Engineer: The target is a restriction endonuclease from Bacillaceae, and the sequence below may be one domain of it. The binder is a 63-residue minibinder.
Target: MKWSGHDFEHFLAPLFETHGFKASVTQGSGDYGADLILKNRRKKYVVQAKCYSSNIGIAAVQQAVGAVNFYNANGAMVVTNRYFTKQAEKLAKANNVKLINRTELSDMICKYHRQRKRQLLEVEN
Starting design: MSVKEYKKAMSKADDKFEKAYKKFRKAIEKGEDEKKVNRLQEKMFKASPKSMGIKKKLAKAAQ

Predicted complex (target, then binder):
Amino acid sequence: MKWSGHDFEHFLAPLFETHGFKASVTQGSGDYGADLILKNRRKKYVVQAKCYSSNIGIAAVQQAVGAVNFYNANGAMVVTNRYFTKQAEKLAKANNVKLINRTELSDMICKYHRQRKRQLLEVEN
Amino acid sequence: MSVKEYKKAMSKADDKFEKAYKKFRKAIEKGEDEKKVNRLQEKMFKASPKSMGIKKKLAKAAQ
């Protein structure tokens, strides 16, 4: 897949919104370790978004952990179109970082399309 | 383009996504090779941006 990191981030924002978040893409790629900021009623999360041709290692998790303090967030996530290495999974577990891999991402997109299909029937002119 | 036309286009895009998603998940479950899984994922993503773009156009048309 040949998406730029910026394209991937803008694809993810509406996706997270269908899952109960208010989503914003940060200015400039990788600014202070967060590509998106997610908020719900009570919590803020920083997100690292990686659209790569290979599996995601610990560096993305480390960046997400670092961004928590800078953005005064309650938690961190890493999202990818691939899988995570075992080392990345271990580090994420140790730091309570939520990981969203290729399979989970596809399920989120599916939920978006099904939810939109339902909303389409309810849209007024 | 009318609201009715946008709704029809969105329904078609959602159907294309659903077909691609099912094939993608089946390929993962079967343990298909990475090249095939990547191709199916690209197909699924391609269908998604088109669907998302139609939602924005529909909102404009409803103004």
């Amino acid at each position: 897949m040949k998406w730029s990191g910026h394209d991937f981030e803008h694809f993810l924002a509406p996706l997270f919104e269908t899952h109960g978040f208010k989503a914003s893409v940060t200015q400039g790629s990788g600014d202070y370790g967060a590509d998106l900021i997610l908020k719900n009623r009570r919590k803020k999360y920083v997100v690292q978004a990686k659209c790569y041709s290979s599996n995601i290692g610990i560096a993305a998790v480390q960046q997400a952990v670092g961004a928590v303090n800078f953005y005064n967030a309650n938690g961190a996530m890493v999202v990818t179109n691939r899988y995570f290495t075992k080392q990345a999974e271990k580090l994420a577990k140790a730091n309570n970082v939520k990981l969203i891999n290729r399979t989970e991402l596809s399920d989120m997109i599916c939920k978006y399309h099904r939810q939109r299909k339902r909303q389409l029937l309810e849209v007024e002119n | 383009m009318s609201v009715k036309e946008y709704k029809k286009a969105m329904s078609k895009a959602d159907d294309k996504f659903e077909k691609a998603y099912k094939k993608f998940r089946k390929a993962i479950e079967k343990g298909e090779d990475e090249k095939k899984v990547n191709r199916l994922q690209e197909k699924m993503f391609k269908a998604s941006p088109k669907s998302m773009g139609i939602k924005k156009k529909l909102a404009k048309a409803a103004q």
How does the starting design sit?

Analyst: Two binder helices lie against the target. On helix 1, Lys7 and Met10 reach the target's Leu120, Phe17 and Tyr21 meet Cys110, and Phe24 rests on Arg102 and Ser106. On helix 2, Glu34 and Asn38 engage Arg82 and Arg102, Phe45 fills a pocket lined by Phe11, Leu105 and Ile109, and Met52 touches Phe11, Pro14 and Tyr112. Much of this surface is basic, and binder acids such as Asp14 and Asp15 pair with Arg116 and Lys117. Structures and outcomes here are all computed, not measured: each variant is ranked by how favorably a structure prediction model judges its interface. Whether any of these designs really binds is unknown.

Engineer: Could you check whether D14E with F24D gives the target a stronger partner than the baseline, which for now is the starting design?

Analyst: No, a much weaker one is predicted, so the baseline stays. Asp14 hydrogen-bonds to His113 and forms a salt bridge with Arg116, while Phe24 covers Arg102 and Ser106. The model doesn't settle on a reliable placement for the variant, so its new contacts can't be read. Replacing a large aromatic with a small charged residue probably costs packing, but the pair isn't separated here.

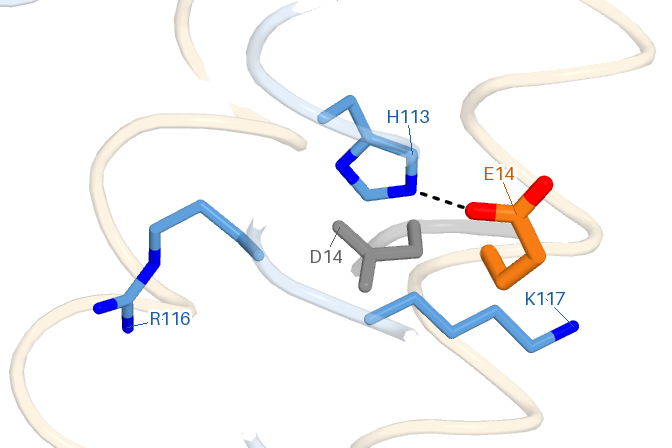
Close-up of D14E, with the old side chain in gray, the new one in orange and the target's His113, Arg116 and Lys117 in blue. In every panel, a dashed line is a polar contact in that particular model; the text follows the consensus of the predictions, so the two can differ.

Engineer: Will the target be bound less tightly after K7S, M52Q and A62G?

Analyst: No, about equally tightly, by prediction, and the baseline is kept. Lys7 loses its packing on Leu120 and Val123, and Ser7 only grazes Leu120 and Glu124. Met52 gives up Phe11, Pro14 and Tyr112 for slight touches by Gln52. Position 62 has no lasting contact either way. The contacts thin out without a matching predicted penalty, and they don't explain why.

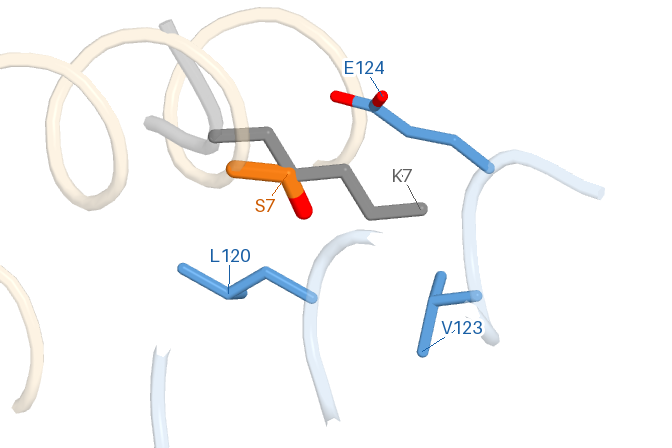
Close-up of K7S beside the target's Leu120, Val123 and Glu124.

Engineer: Does the variant with F17N, E18Y and S48T represent an improvement in binding?

Analyst: No; predicted binding is neither better nor worse, and the baseline stands. Phe17 packs on Ile109, Cys110 and His113, but Asn17 keeps only His113. Glu18 trades a salt bridge with Arg114 for Tyr18's packing on Cys110. Thr48 keeps Ser48's hydrogen bond to His113 and its contact with Phe11, and adds Tyr112. The new contacts may offset the lost ones.

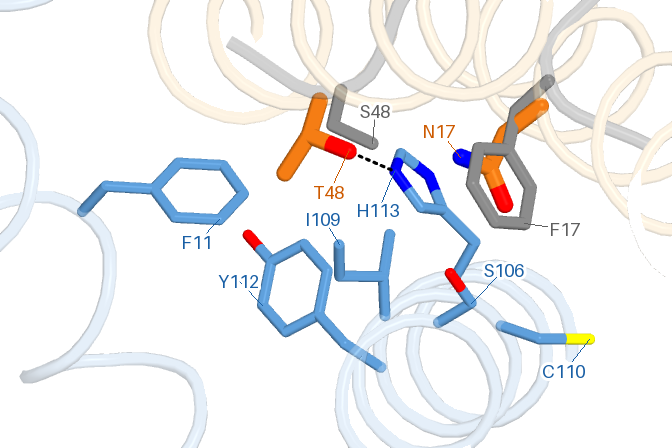
Close-up of S48T and F17N, with the target's Phe11, Ser106, Ile109, Cys110, Tyr112 and His113.

Engineer: Is the interaction likely to be reinforced by D15A and M52V?

Analyst: No, it is likely left as is, so the baseline doesn't change. Asp15 has a salt bridge with Lys117, which Ala15 can't form. Val52 still packs on Pro14 and Tyr112 but no longer on Phe11, and its backbone now hydrogen-bonds to Tyr112. Val52 is still hydrophobic, which probably helps it keep much of Met52's role.

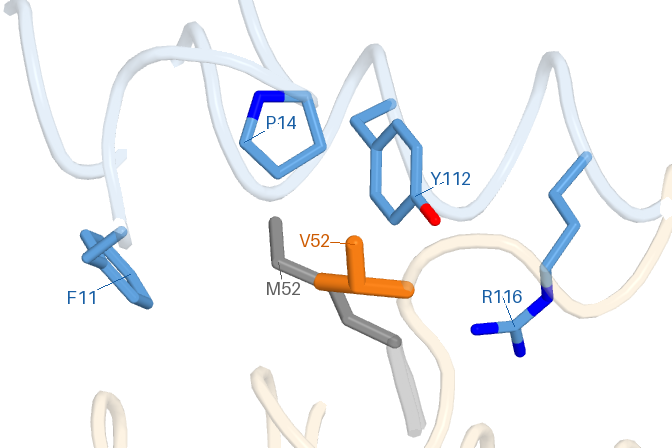
Close-up of M52V near the target's Phe11, Pro14, Tyr112 and Arg116.

Engineer: I'm worried that R25N with E42I might wreck binding. Should I be?

Analyst: Yes, binding is predicted to worsen, and the baseline is retained. Arg25 packs on Thr103 and forms a salt bridge with Asp107; Asn25 holds nothing steadily. Glu42's side chain hydrogen-bonds to the backbone of Met1, whereas Ile42 packs on Trp3. Asn38 also loses its hydrogen bonds to Arg82 and Arg102. Losing the positive charge opposite Asp107 is a likely contributor, though the two substitutions aren't tested apart.

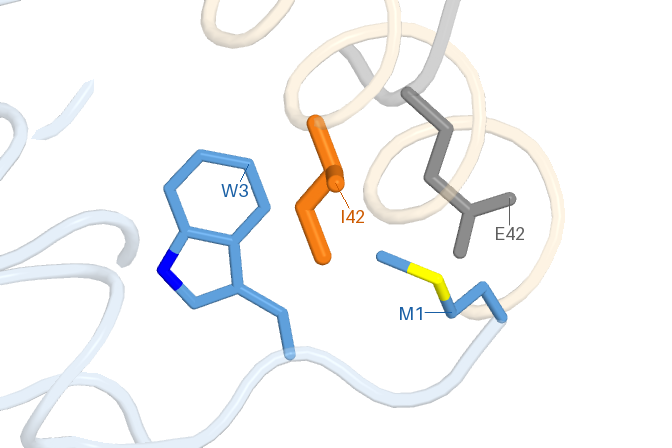
Close-up of E42I with the target's Met1 and Trp3.

Engineer: Is D14S with S51D likely to hurt the interaction with the target?

Analyst: No, the interaction probably stays the same, and so does the baseline. Asp14 loses its salt bridge with Arg116, leaving Ser14 with a hydrogen bond to the backbone of His113. Ser51 hydrogen-bonds to Arg116 through both backbone and side chain, but Asp51 makes no lasting contact. The contacts alone would suggest a loss, so the level result is unexplained.

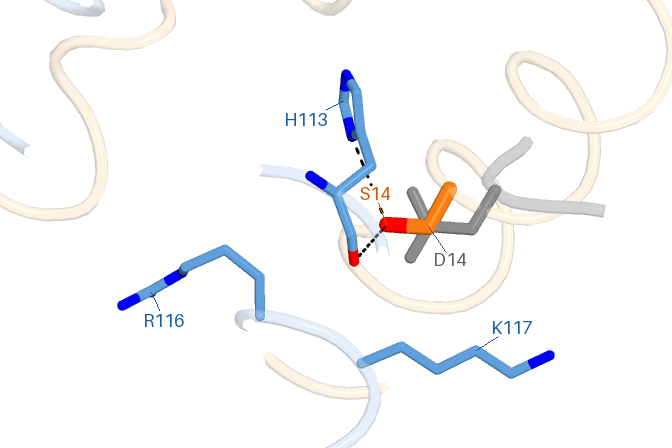
Close-up of D14S near the target's His113, Arg116 and Lys117.

Engineer: Does S11L with D33P give the target a stronger partner than the baseline?

Analyst: Yes, a stronger partner is predicted, and both substitutions enter the baseline. Ser11 merely brushes Leu120, while Leu11 packs on Lys117, Leu120 and Leu121. Position 33, in the loop between the helices, has no steady contact before or after. A greasy side chain plausibly suits the two target leucines better than a small polar one, but any share owed to Pro33 is unknown.

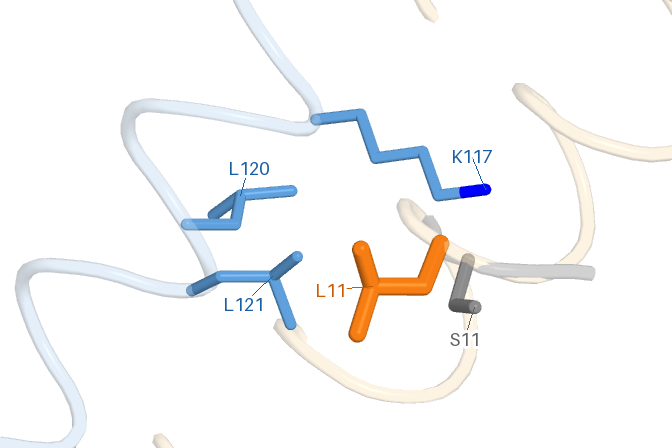
Close-up of S11L against the target's Lys117, Leu120 and Leu121.

Engineer: Starting from that new baseline, will the target be bound less tightly after D14E, L58M and A59R?

Analyst: No, more tightly, by prediction, and all three are carried forward. Glu14 keeps Asp14's hydrogen bond to His113, its salt bridge with Arg116 and its packing on His113 and Lys117, and adds packing on Arg116. Met58 and Arg59 make no steady contact, like the residues they replace. The longer acid may reach its basic neighbors a little better, but the contacts don't show which substitution matters.

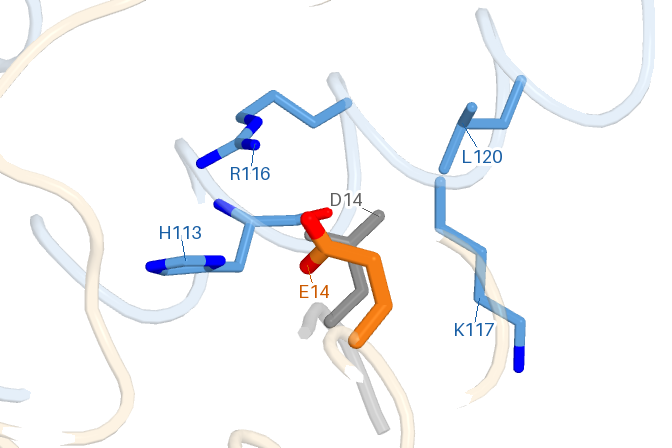
Close-up of D14E with the target's His113, Arg116, Lys117 and Leu120.

Engineer: Does the variant with F17Y, R25K and K46N represent an improvement in binding?

Analyst: No, a large regression is predicted, and the baseline holds. Tyr17 keeps Ile109 and His113 but loses Cys110. Lys25 preserves the salt bridge with Asp107, and Asn46 only skims Trp3. Tyr21 also loses its hydrogen bond to Asp107. Tyr17's added hydroxyl may fit poorly where Phe17 packs, but these modest changes don't account for so large a drop.

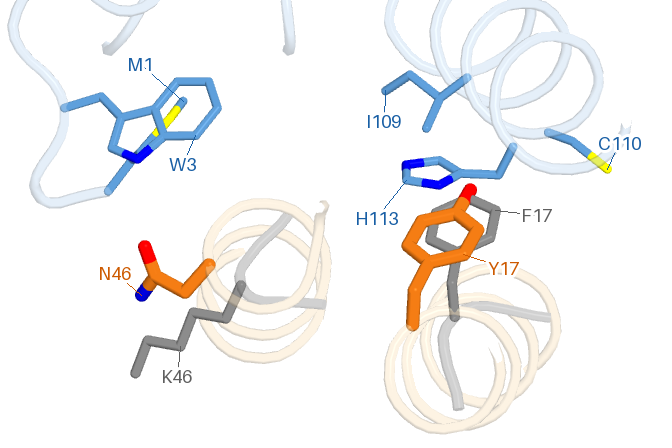
Close-up of F17Y and K46N, with the target's Met1, Trp3, Ile109, Cys110 and His113.

Engineer: Is the interaction likely to be reinforced by R25L, E34D and V37Q?

Analyst: No, it is likely undermined, and badly; the baseline is unchanged. Leu25 can't replace Arg25's salt bridge with Asp107 and finds no lasting contact. Asp34 pairs with Arg82 instead of Arg102, while Gln37 swaps Val37's packing on Arg102 for a hydrogen bond to it. Losing the charge pair at Asp107 probably contributes, but three substitutions share the result.

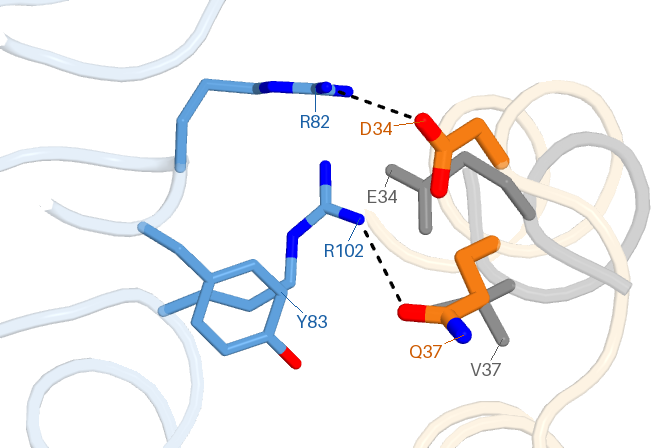
Close-up of E34D and V37Q near the target's Arg82, Tyr83 and Arg102.

Engineer: I'm worried that L11Q, E14D and S48D might wreck binding. Should I be?

Analyst: Yes, binding is predicted to worsen greatly, so the baseline stays put. Leu11's packing on Leu120 and Leu121 shrinks to Gln11's faint contact with Leu120 and Glu124. Asp14 keeps the hydrogen bond to His113 but not the salt bridge with Arg116. Asp48 still packs on Phe11 but loses Ser48's hydrogen bond to His113. Putting a polar group beside the leucines is one plausible cost among several.

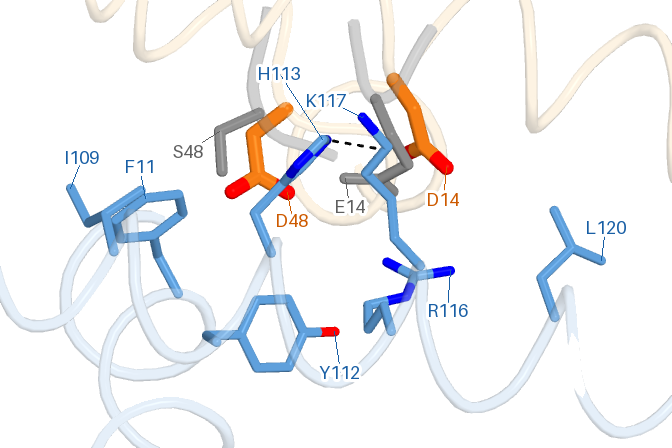
Close-up of E14D and S48D, with the target's Phe11, Ile109, Tyr112, His113, Arg116, Lys117 and Leu120.

Engineer: Are K7P, F24Y and E34Q likely to hurt the interaction with the target?

Analyst: Yes, they likely hurt it a great deal, and the baseline remains. Lys7 packs on Leu121 and hydrogen-bonds to the backbone of Val123; Pro7 hardly meets Val123. Tyr24 retains Phe24's packing on Arg102 and Ser106. Gln34 loses Glu34's salt bridge with Arg102. Proline tends to disrupt helices, and glutamine has no charge to offer an arginine, so either could contribute.

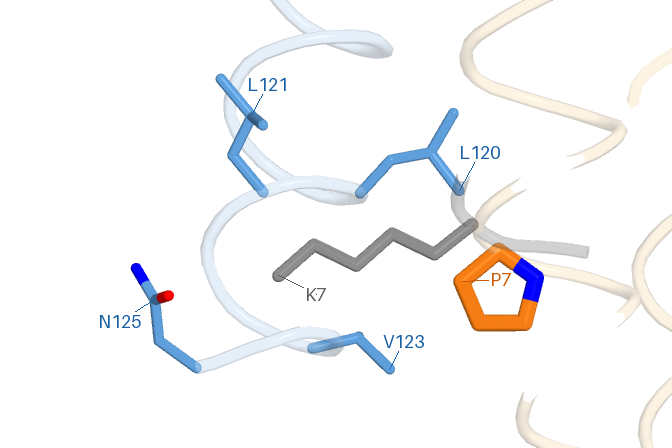
Close-up of K7P near the target's Leu120, Leu121, Val123 and Asn125.

Engineer: Do Y21R and Q41E together give the target a stronger partner than the baseline?

Analyst: No, a weaker one is predicted, and the baseline carries on. Tyr21 packs on Ser106 and Cys110 and hydrogen-bonds to Asp107. Arg21 keeps only Cys110 and lies close to the like-charged Arg114. Glu41 gains salt bridges with Arg82 and Arg102 and still hydrogen-bonds to Asn81. Arginine's charge near Arg114, with no pairing to Asp107, may outweigh the gain at position 41.

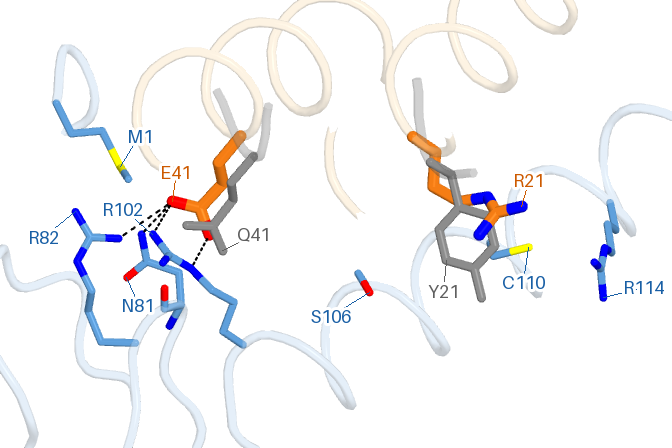
Close-up of Q41E and Y21R, with the target's Met1, Asn81, Arg82, Arg102, Ser106, Cys110 and Arg114.

Engineer: Will the target be bound less tightly after D15Q, F17T and I54V?

Analyst: Yes, much less tightly, by prediction, leaving the baseline as it was. Thr17 keeps His113 but loses Phe17's packing on Ile109 and Cys110. Gln15 gives up Asp15's salt bridge with Lys117 for a slight touch. Ile54 has only a marginal contact with Arg116, and Val54 has none. The smaller side chain at 17 probably leaves hydrophobic surface uncovered, but its share can't be isolated.

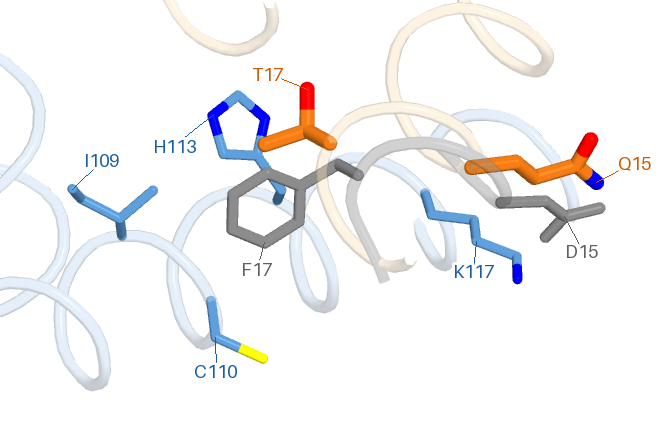
Close-up of F17T and D15Q with the target's Ile109, Cys110, His113 and Lys117.

Engineer: Does the variant with F24Q and K50R represent an improvement in binding?

Analyst: No, a regression is predicted, and the baseline is kept. Phe24 packs on Arg102 and Ser106, while Gln24 has just a hydrogen bond to Ser106. Lys50 has no steady contact, and Arg50 only skirts Phe11, Pro14 and Tyr112. Giving up the aromatic ring for a polar chain is the likelier cost, as position 50 loses nothing visible.

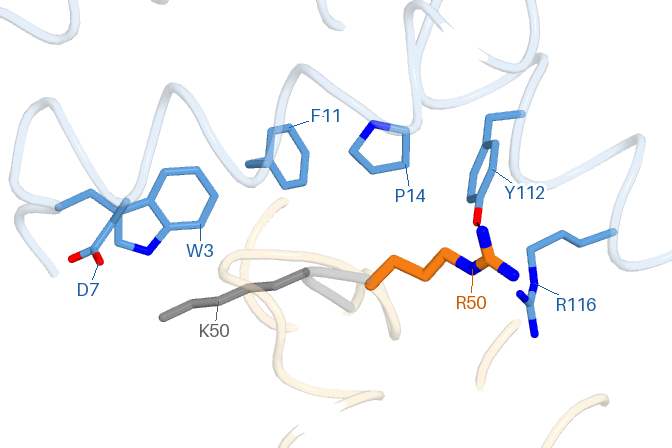
Close-up of K50R near the target's Trp3, Asp7, Phe11, Pro14, Tyr112 and Arg116.

Engineer: Is the interaction likely to be reinforced by E42K, P49V and S51L?

Analyst: Yes, likely reinforced, and all three join the baseline. Val49 packs on Trp3 and Phe11, where Pro49 has no steady contact. Leu51 packs on His113, replacing a hydrogen bond from Ser51's backbone to Tyr112. Lys42 loses Glu42's hydrogen bond to the backbone of Met1 and barely meets that residue. Nearby, Lys55 gains hydrogen bonds to His113. The added hydrophobic contact at 49 and 51 probably helps, though the three aren't separated.

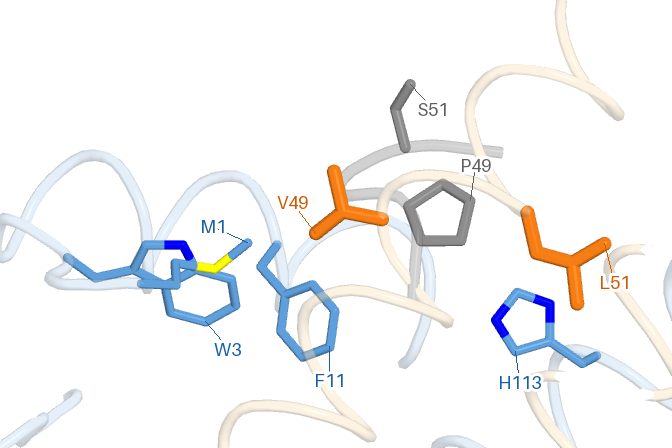
Close-up of S51L and P49V, with the old binder laid onto the new pose and the target's Met1, Trp3, Phe11 and His113 shown.

Engineer: I'm worried that Y21R with Q41E, tried again on this newer baseline, might wreck binding. Should I be?

Analyst: No, the pair seems to leave predicted binding alone, and the baseline isn't replaced. This time Arg21 forms a salt bridge with Asp107 and hydrogen-bonds to the backbone of Ser106, while still packing on Cys110. Glu41 again pairs with Arg82 and Arg102. Arg21's opposite-charge partner may explain why the pair fares better here than on the earlier baseline.

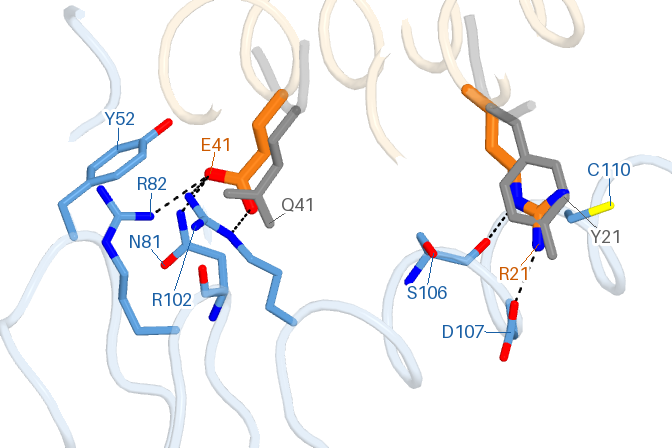
Close-up of Q41E and Y21R, with the target's Tyr52, Asn81, Arg82, Arg102, Ser106, Asp107 and Cys110.

Engineer: Is E14D with Y21R likely to hurt the interaction with the target?

Analyst: No, the interaction probably stays the same, and the baseline stands. Asp14 keeps Glu14's packing on Lys117 and adds a salt bridge with it. Arg21 again pairs with Asp107 and packs on Cys110, though it lies near Arg114. Both positions keep a suitable charge or contact, which fits the level result.

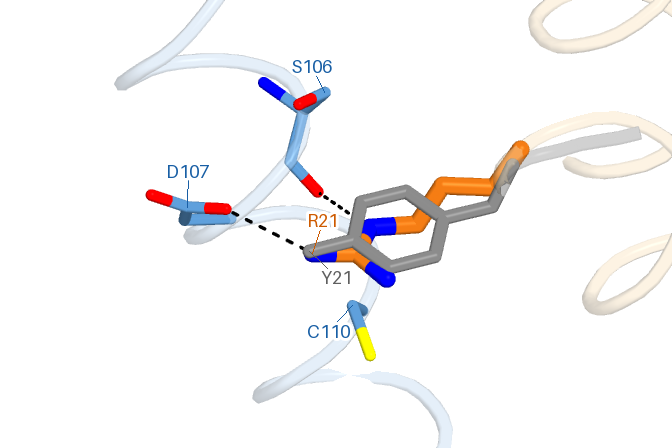
Close-up of Y21R with the target's Ser106, Asp107 and Cys110.

Engineer: Which design is best overall, and what does this target want from a binder?

Analyst: The best is the baseline after E42K, P49V and S51L, which also carries S11L, D33P, D14E, L58M and A59R. It is predicted to be far better than the starting design.
Final design: MSVKEYKKAMLKAEDKFEKAYKKFRKAIEKGEPEKKVNRLQKKMFKASVKLMGIKKKMRKAAQ

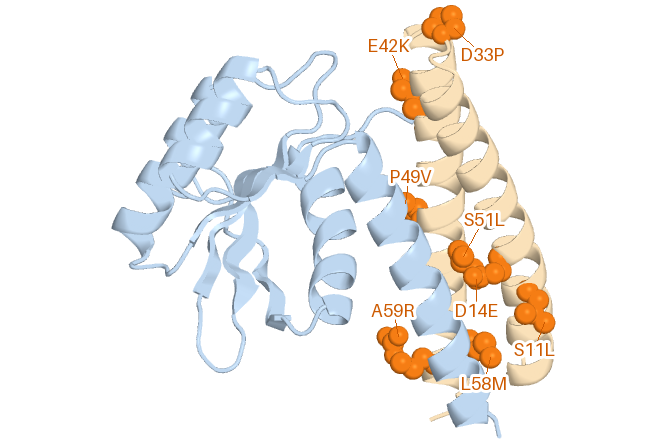
The whole final complex, with the target in pale blue, the binder in pale orange and the side chains that differ from the start as orange spheres.

Engineer: And the lessons, position by position?

Analyst: The predictions favor hydrophobic side chains where the target is greasy: leucine at 11 against Leu120 and Leu121, valine at 49 against Trp3 and Phe11, and leucine at 51 beside His113. Each arrived in company, so its own share is uncertain. Phe45 sits at the center of the modelled contacts but is never varied.

Phenylalanine looks the safest choice at 24, since every variant lacking it ranks lower, even with tyrosine, though never in isolation. Phe17 is less clear: tyrosine and threonine appear in much weaker variants, yet asparagine is tolerated in another.

For charge, the predictions favor arginine at 25, facing Asp107, and glutamate at 34, facing Arg82 and Arg102. All variants changing either one rank lower, always with other substitutions present. An acid at 14 suits the basic patch around Arg116 and Lys117, but serine is tolerated there. Positions 21 and 52 also accept alternatives, with arginine at 21 seeming to depend on reaching Asp107.

What to avoid, with the same caution, is proline at 7, a polar residue at 11 or 24, and the loss of arginine at 25. Contact counts alone are a poor guide: several variants lose contacts with no predicted penalty, and one falls sharply while keeping most of them.